# Fitting a minibinder to the helices of SepF

How do you grip a protein surface that is part grease and part charge? This site on SepF, a cell division protein from Fusobacterium, is a largely helical patch where small and nonpolar side chains lie among acidic and basic ones. A binder has to cover the oily parts without stranding polar groups away from water.

Target sequence: MKEVFSNEDDGGINNCQTVFVDPKGFADAERIADYIVKDKMITINLEFLDTKVAQRLMDFLAGAMRVKESSFVAISKKVYTIVPKSMKVHYEGKKNQKKTILEFEREE

Starting minibinder, 70 residues: MKEEVKRLIENSPKLVAMLKEYLKRGYPVEEVIGIAKYAYSILGEERGISKEIADEAAEYIVRRLAKEVQ

Here is the predicted structure of the unmutated complex.
């Protein structure tokens, strides 16, 4: 039994099925990829990254996604959702943004 | 090359194809190795393979593919 370390901040990610991230640089890449490994649904806001860093980050995540068979959903030019293989998703628009490698091209 | 390394690579054809595509696009080899190491660590853990073997597989396949692209 945990003593003083049981709090929502320490256990929050393990109890969540979905994660929202605002990466500030490539240093965030492995932490976000770990969410992919844990089969979380992840919405990534690339707004704070320049295009080269955003491309590099998404290329890194694509490796983990290939192994886990996750898929992308493009929400906007700067916002993407990674959906784990095990999760059922309904698309209200008819667009399907299934990308496995970087056909992701961001031009800003 | 160790037999475990060979099996890991042979059983990851989609990942290998992805790594080759990055190299064809001109990505630095060391960046592609980084991508490969993380991906093979995930795959290796699922199959009970040590991180050392996964890293060896990543290094080997990326450097081999880099020579093929050149």

All structures and shifts in binding here are computed, not measured. Each mutant is built on the best design so far, the incumbent, and compared with it. Changed residues always belong to the binder.

## Tyrosine 22 to glutamate, glycine 34 to glutamate, leucine 43 to phenylalanine

Tyr22, in helix 2, hydrogen-bonds to target Asp59 and rests against target Leu102. In helix 3, Gly34 grazes target Phe60 and Leu43 touches target Val67.

Predicted binding weakens relative to the incumbent. The mutant has no reliable bound structure, so its contacts are unknown, but Glu22 may repel the aspartate.

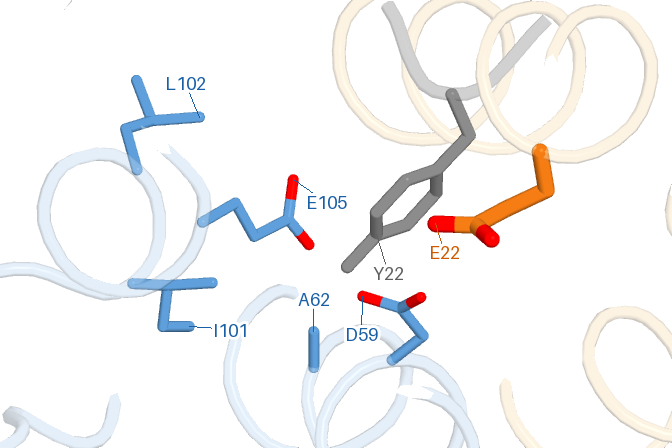
Tyrosine 22 to glutamate near target Asp59 and Leu102, with the old side chain gray, the new one orange and target residues blue. These views use one predicted model apiece and draw its polar contacts as dashes; some don't hold up in repeat predictions, and the text doesn't count them.

## Glutamate 31 to tyrosine, alanine 39 to tyrosine

Both sit in helix 3, where Glu31 forms a salt bridge with target Arg56 and Ala39 lies against target Gly63.

Predicted affinity goes down, and the mutant's placement is uncertain. Losing the charge pair is one plausible cost.

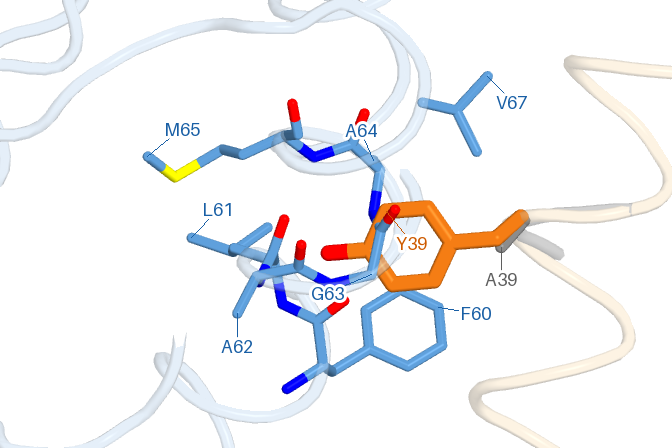
Alanine 39 to tyrosine, overlaid on the incumbent's pose near target Phe60 and Gly63.

## Tyrosine 22 to asparagine, proline 28 to serine, lysine 67 to glutamate

Tyr22 meets target Asp59 and Leu102, while Pro28, in a loop, and Lys67, in helix 4, make no lasting contact.

In this model, the changes appear to leave the binder worse at binding SepF. Asparagine may cover too little surface, and removing proline could loosen the loop.

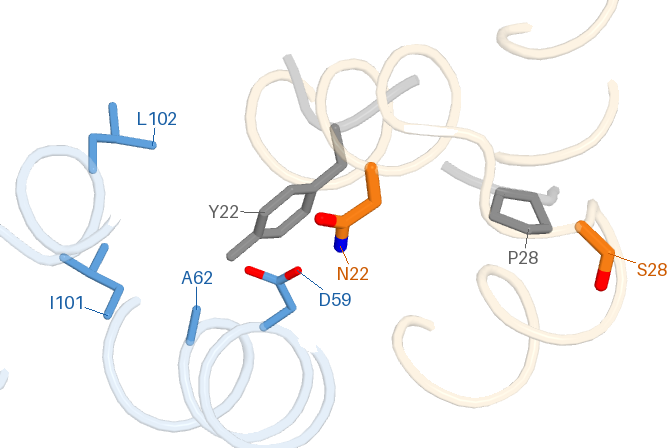
Tyrosine 22 to asparagine and proline 28 to serine, with target Asp59 and Leu102.

## Glutamate 31 to leucine, alanine 39 to methionine, isoleucine 42 to threonine

Glu31 pairs with target Arg56, and Ala39 touches target Gly63. Further along helix 3, Ile42 nestles among target Val37, Ala64 and Val67.

Computed binding is much weaker than the incumbent's. Removing a salt bridge while making a greasy contact more polar could explain the drop.

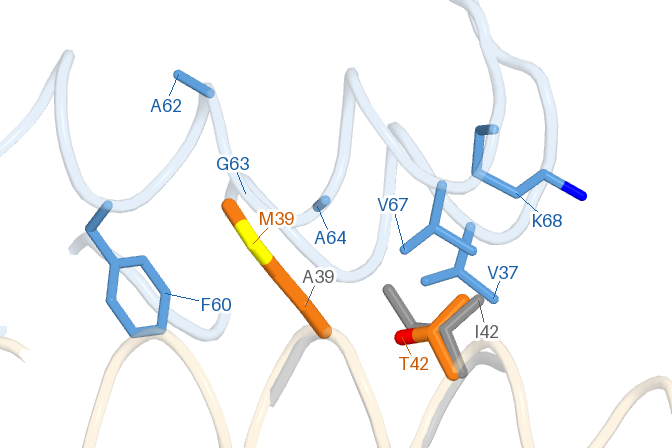
Isoleucine 42 to threonine and alanine 39 to methionine, overlaid on the incumbent's pose near target Val37, Gly63 and Val67.

## Arginine 25 to tyrosine, isoleucine 35 to leucine

Arg25, in helix 2, hydrogen-bonds to the backbone of target Leu102. Ile35, in helix 3, leans on target Asp59 and Phe60.

Expected affinity falls sharply. Tyrosine may not reproduce arginine's hydrogen bond, and leucine's different branching may also matter.

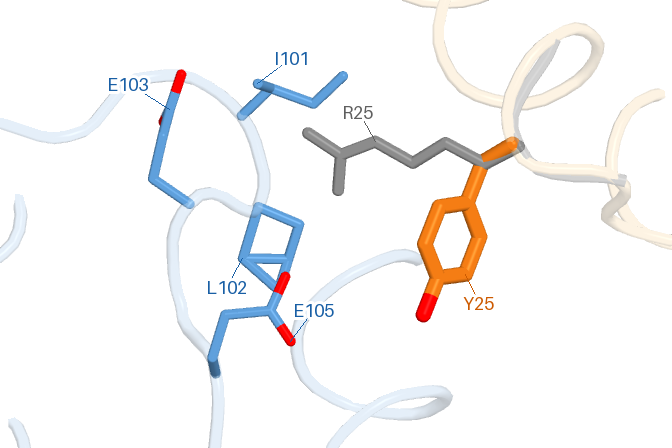
Arginine 25 to tyrosine, overlaid on the incumbent's pose near target Leu102 and Glu103.

## Methionine 18 to valine, alanine 39 to glycine

Met18 reaches from helix 2 to target Ala62, Gly63 and Arg66. Ala39 meets the same glycine.

The modelled mutant appears worse at binding the target. Both side chains shrink, which may leave a gap over a target residue that has no side chain to fill it.

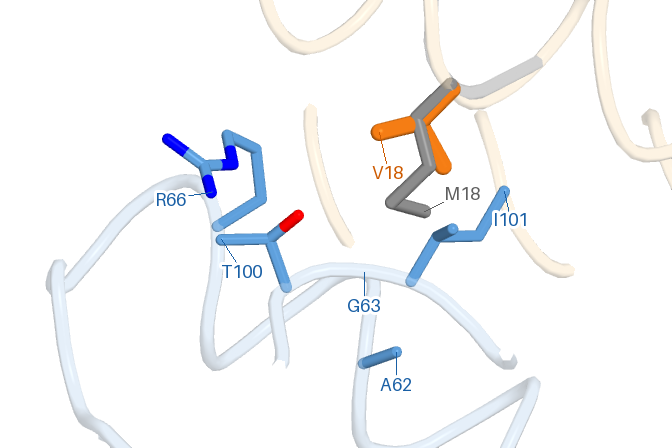
Methionine 18 to valine, overlaid on the incumbent's pose near target Ala62, Gly63 and Arg66.

## Methionine 18 to isoleucine, arginine 25 to alanine, tyrosine 38 to lysine

Met18 covers target Gly63, and Arg25 holds the backbone of target Leu102. Tyr38, in helix 3, spans target Glu30, Ala33, Phe60 and Ala64 and hydrogen-bonds to the backbone of target Asp34.

Binding is predicted to weaken. Lysine is probably a poor substitute for that broad ring, though any of the changes could contribute.

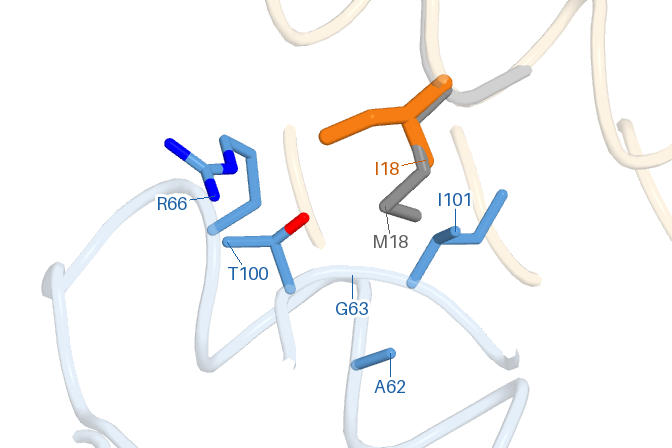
Methionine 18 to isoleucine, overlaid on the incumbent's pose near target Ala62, Gly63 and Arg66.

## Tyrosine 22 to alanine, glutamate 46 to glutamine

Tyr22 lies against target Asp59 and Leu102. Glu46, in helix 3, forms a salt bridge with target Lys68.

Computed affinity drops steeply. Alanine removes the ring and glutamine the charge, so separate parts of the interface may suffer together.

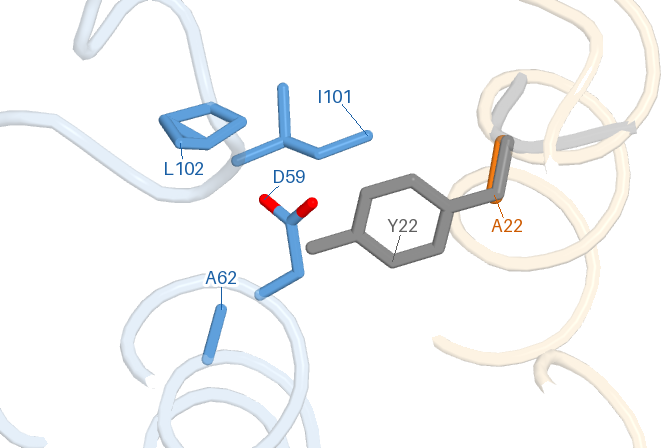
Tyrosine 22 to alanine, overlaid on the incumbent's pose near target Asp59 and Leu102.

## Tyrosine 38 to glutamine, isoleucine 42 to tryptophan

Tyr38 and Ile42, a helical turn apart, cover a patch that includes target Ala33, Val37, Phe60 and Ala64.

In the model, this pair leaves a poorer binder. Extra bulk at one position probably cannot replace a ring lost at the other.

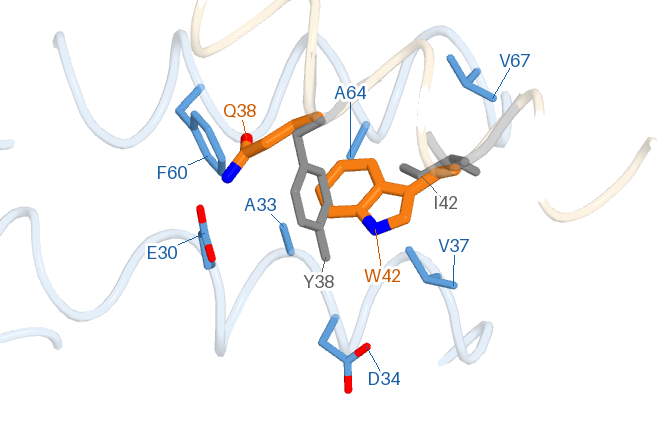
Isoleucine 42 to tryptophan and tyrosine 38 to glutamine, overlaid on the incumbent's pose near target Val37 and Phe60.

## Lysine 14 to glutamine, leucine 15 to glutamine, methionine 18 to tyrosine

These helix 2 residues all touch target Arg66, with Lys14 bringing a like charge close.

Predicted binding weakens against the incumbent. Any relief from repulsion may be outweighed by lost nonpolar contact or an awkward fit for tyrosine.

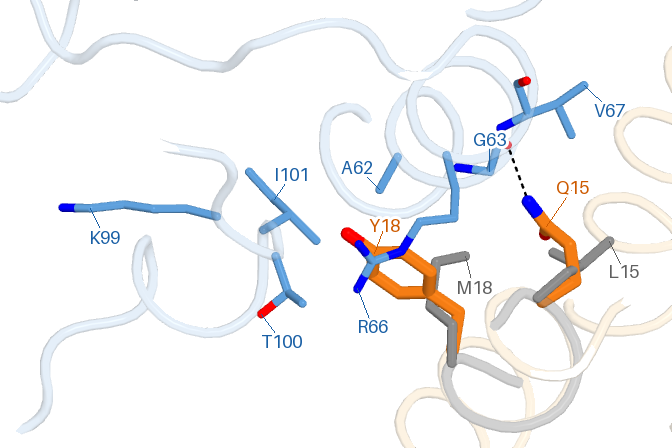
Methionine 18 to tyrosine and leucine 15 to glutamine, with target Gly63 and Arg66.

## Glutamate 21 to aspartate, arginine 25 to leucine, glutamate 31 to threonine

Glu21, in helix 2, has no regular partner on SepF. Arg25 bonds to the backbone of target Leu102, and Glu31 pairs with target Arg56.

Expected affinity is down, perhaps because leucine's side chain cannot hydrogen-bond and threonine cannot form a salt bridge.

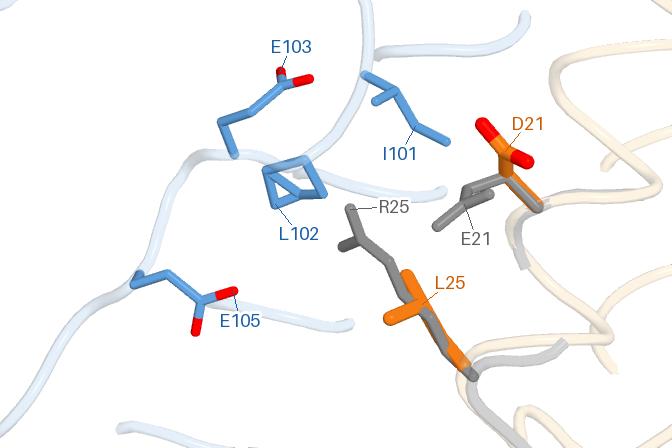
Arginine 25 to leucine and glutamate 21 to aspartate, overlaid on the incumbent's pose near target Leu102.

## Glutamate 31 to isoleucine, isoleucine 42 to leucine

Glu31 offsets the charge of target Arg56, while Ile42 fits against target Val37, Ala64 and Val67.

The changes appear to make the modelled binder worse at holding SepF. The missing salt bridge is again a suspect, but its effect cannot be separated from leucine's.

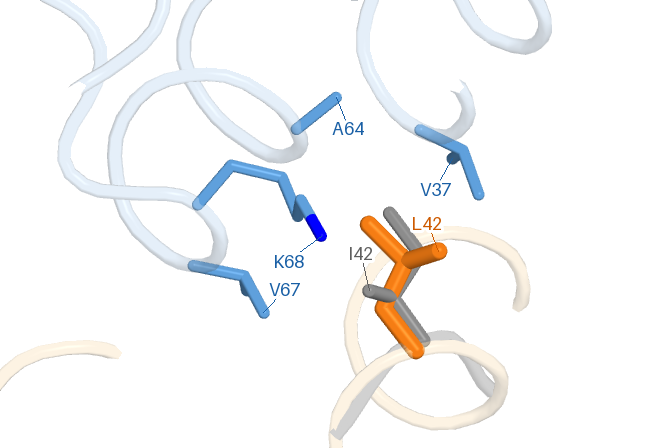
Isoleucine 42 to leucine, with target Val37, Ala64 and Val67.

## Tyrosine 22 to glutamate, arginine 25 to glutamate

Tyr22 hydrogen-bonds to target Asp59, and Arg25 to the backbone of target Leu102.

Computed binding weakens greatly. The likely trouble is that hydrogen-bond donors give way to negative charges near an acidic part of the target.

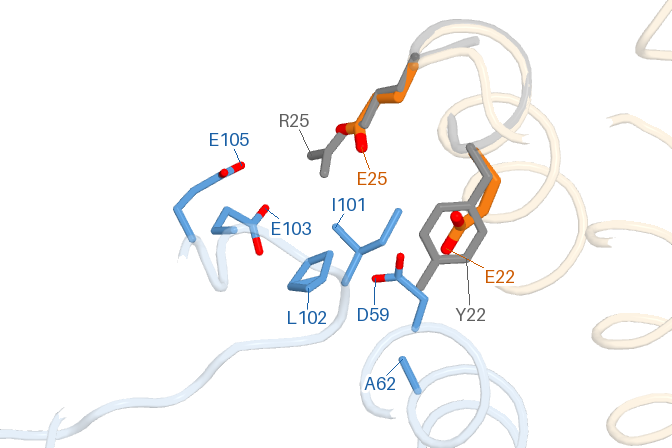
Tyrosine 22 to glutamate and arginine 25 to glutamate, overlaid on the incumbent's pose near target Asp59, Leu102 and Glu103.

## Methionine 18 to glutamine, alanine 39 to serine

Met18 and Ala39 approach target Gly63 from neighboring helices.

Predicted affinity declines. Polar groups may be shedding water without reaching a partner. That is conjecture, since this mutant, like those before it, has no dependable bound structure.

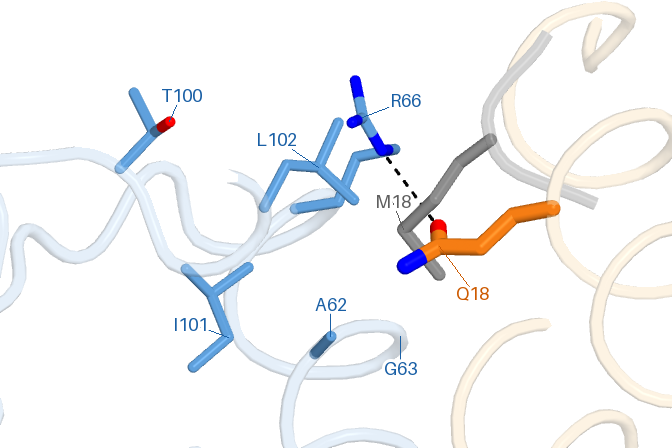
Methionine 18 to glutamine, with target Ala62, Gly63 and Arg66.

## Tyrosine 22 to leucine, isoleucine 35 to methionine, alanine 39 to histidine

Tyr22 contacts target Asp59 and Leu102, Ile35 touches target Asp59 and Phe60, and Ala39 faces target Gly63.

In this model, the changes appear to leave the binder better at binding SepF. The mutant replaces the starting design as incumbent, and all three changes carry forward.

Leu22 rests on target Asp59 without the hydrogen bond, and Met35 on target Phe60. His39 keeps the contact with target Gly63 and hydrogen-bonds to the backbone of target Phe60. Elsewhere, binder Arg25 gains a salt bridge to target Asp59 and contact with target Leu102, and binder Tyr27 meets target Arg56. Binder Leu15 and Tyr38 lose touch with target Arg66 and Ala64, respectively. The new polar pairings may outweigh the losses, although no single change can take the credit.

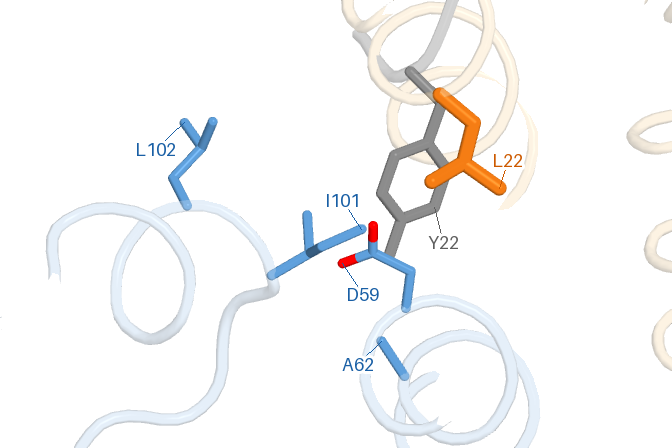
Tyrosine 22 to leucine, with target Asp59 and Leu102.

## Tyrosine 27 to glutamine, glutamate 31 to glutamine

Tyr27, in the loop between helices 2 and 3, lies against target Arg56 and hydrogen-bonds to target Asp59. Glu31 forms a salt bridge with that arginine.

Predicted binding is far weaker than the incumbent's, with no trustworthy pose. Losing both ring and charge probably undermines the hold around target Arg56.

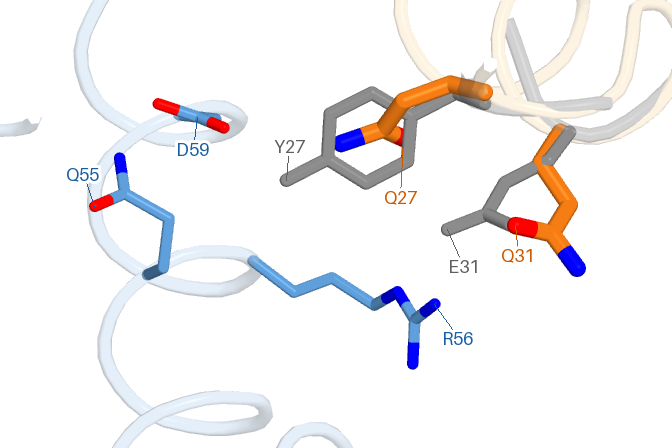
Tyrosine 27 to glutamine and glutamate 31 to glutamine, overlaid on the incumbent's pose near target Arg56 and Asp59.

## Methionine 18 to histidine, glutamine 70 to asparagine

In the incumbent, Met18 touches target Ala62 and Gly63. Gln70, at the chain's end, makes no lasting contact.

Computed affinity rises sharply, and both changes pass into the new incumbent.

His18 keeps methionine's contacts, reaches target Arg66 and hydrogen-bonds to the backbone of target Asp59 and Gly63. Binder Leu15 also settles against that glycine. Asn70 has no steady partner on the target, so histidine is the likelier cause, though it is not tested alone.

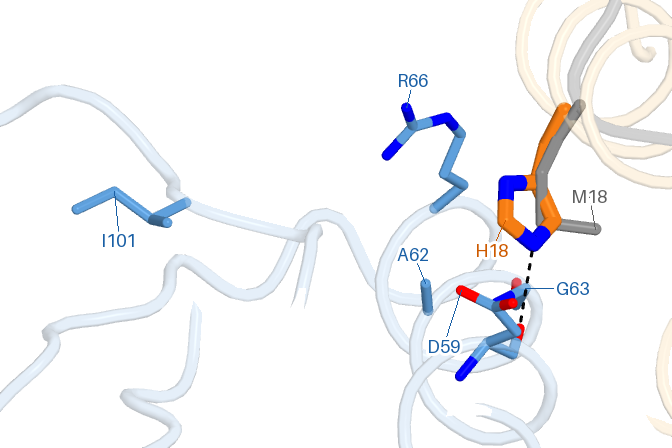
Methionine 18 to histidine, with target Asp59, Gly63 and Arg66.

## Tyrosine 27 to lysine, isoleucine 42 to phenylalanine

Tyr27 spans target Arg56 and Asp59, and Ile42 sits among target Val37, Ala64 and Val67.

The modelled mutant appears much worse at binding and cannot be placed reliably, so the incumbent stays. Lysine may repel the arginine, and phenylalanine may fit the nonpolar patch poorly.

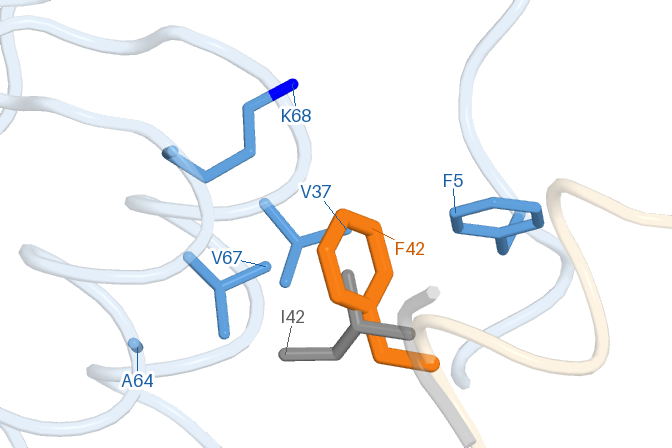
Isoleucine 42 to phenylalanine, with target Val37, Ala64 and Val67.

## The resulting design

The best design carries His18, Leu22, Met35, His39 and Asn70. It is predicted to bind far better than the start, and its interface is modelled with confidence.

Final sequence: MKEEVKRLIENSPKLVAHLKELLKRGYPVEEVIGMAKYHYSILGEERGISKEIADEAAEYIVRRLAKEVN

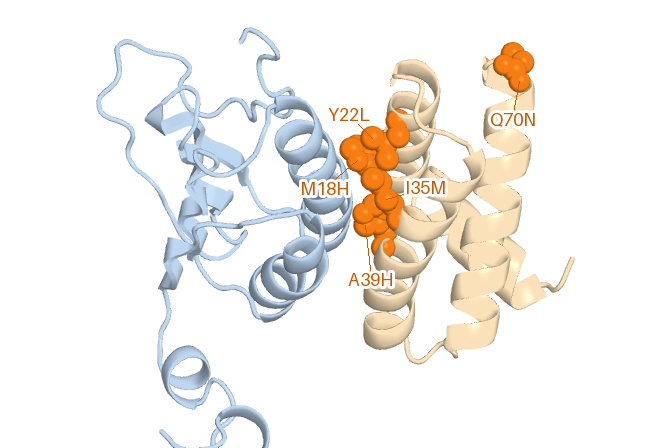
The final complex, with the target pale blue, the binder pale orange and side chains that differ from the start as orange spheres.

## What SepF wants from a binder

The predictions favor histidine at binder positions 18 and 39, where it both covers target Gly63 and hydrogen-bonds to the backbone at or near it. Geometry seems to matter more than size or polarity alone: mutants with valine, isoleucine, tyrosine or glutamine at 18, or tyrosine, methionine, glycine or serine at 39, all fare worse.

Around that center, they favor nonpolar cover, with binder Met35 and Tyr38 on target Phe60, binder Ile42 and Leu43 on target Val67, and leucine at binder position 22. The target's charges call for complementary partners: binder Arg25 and Tyr27 for target Asp59, binder Glu31 for target Arg56, and binder Glu46 for target Lys68.

The predictions argue against removing those partners, putting acids at binder positions 22 or 25, giving up the ring at 38, or reshaping Ile42. Because every mutant combines changes, each of these preferences remains an inference.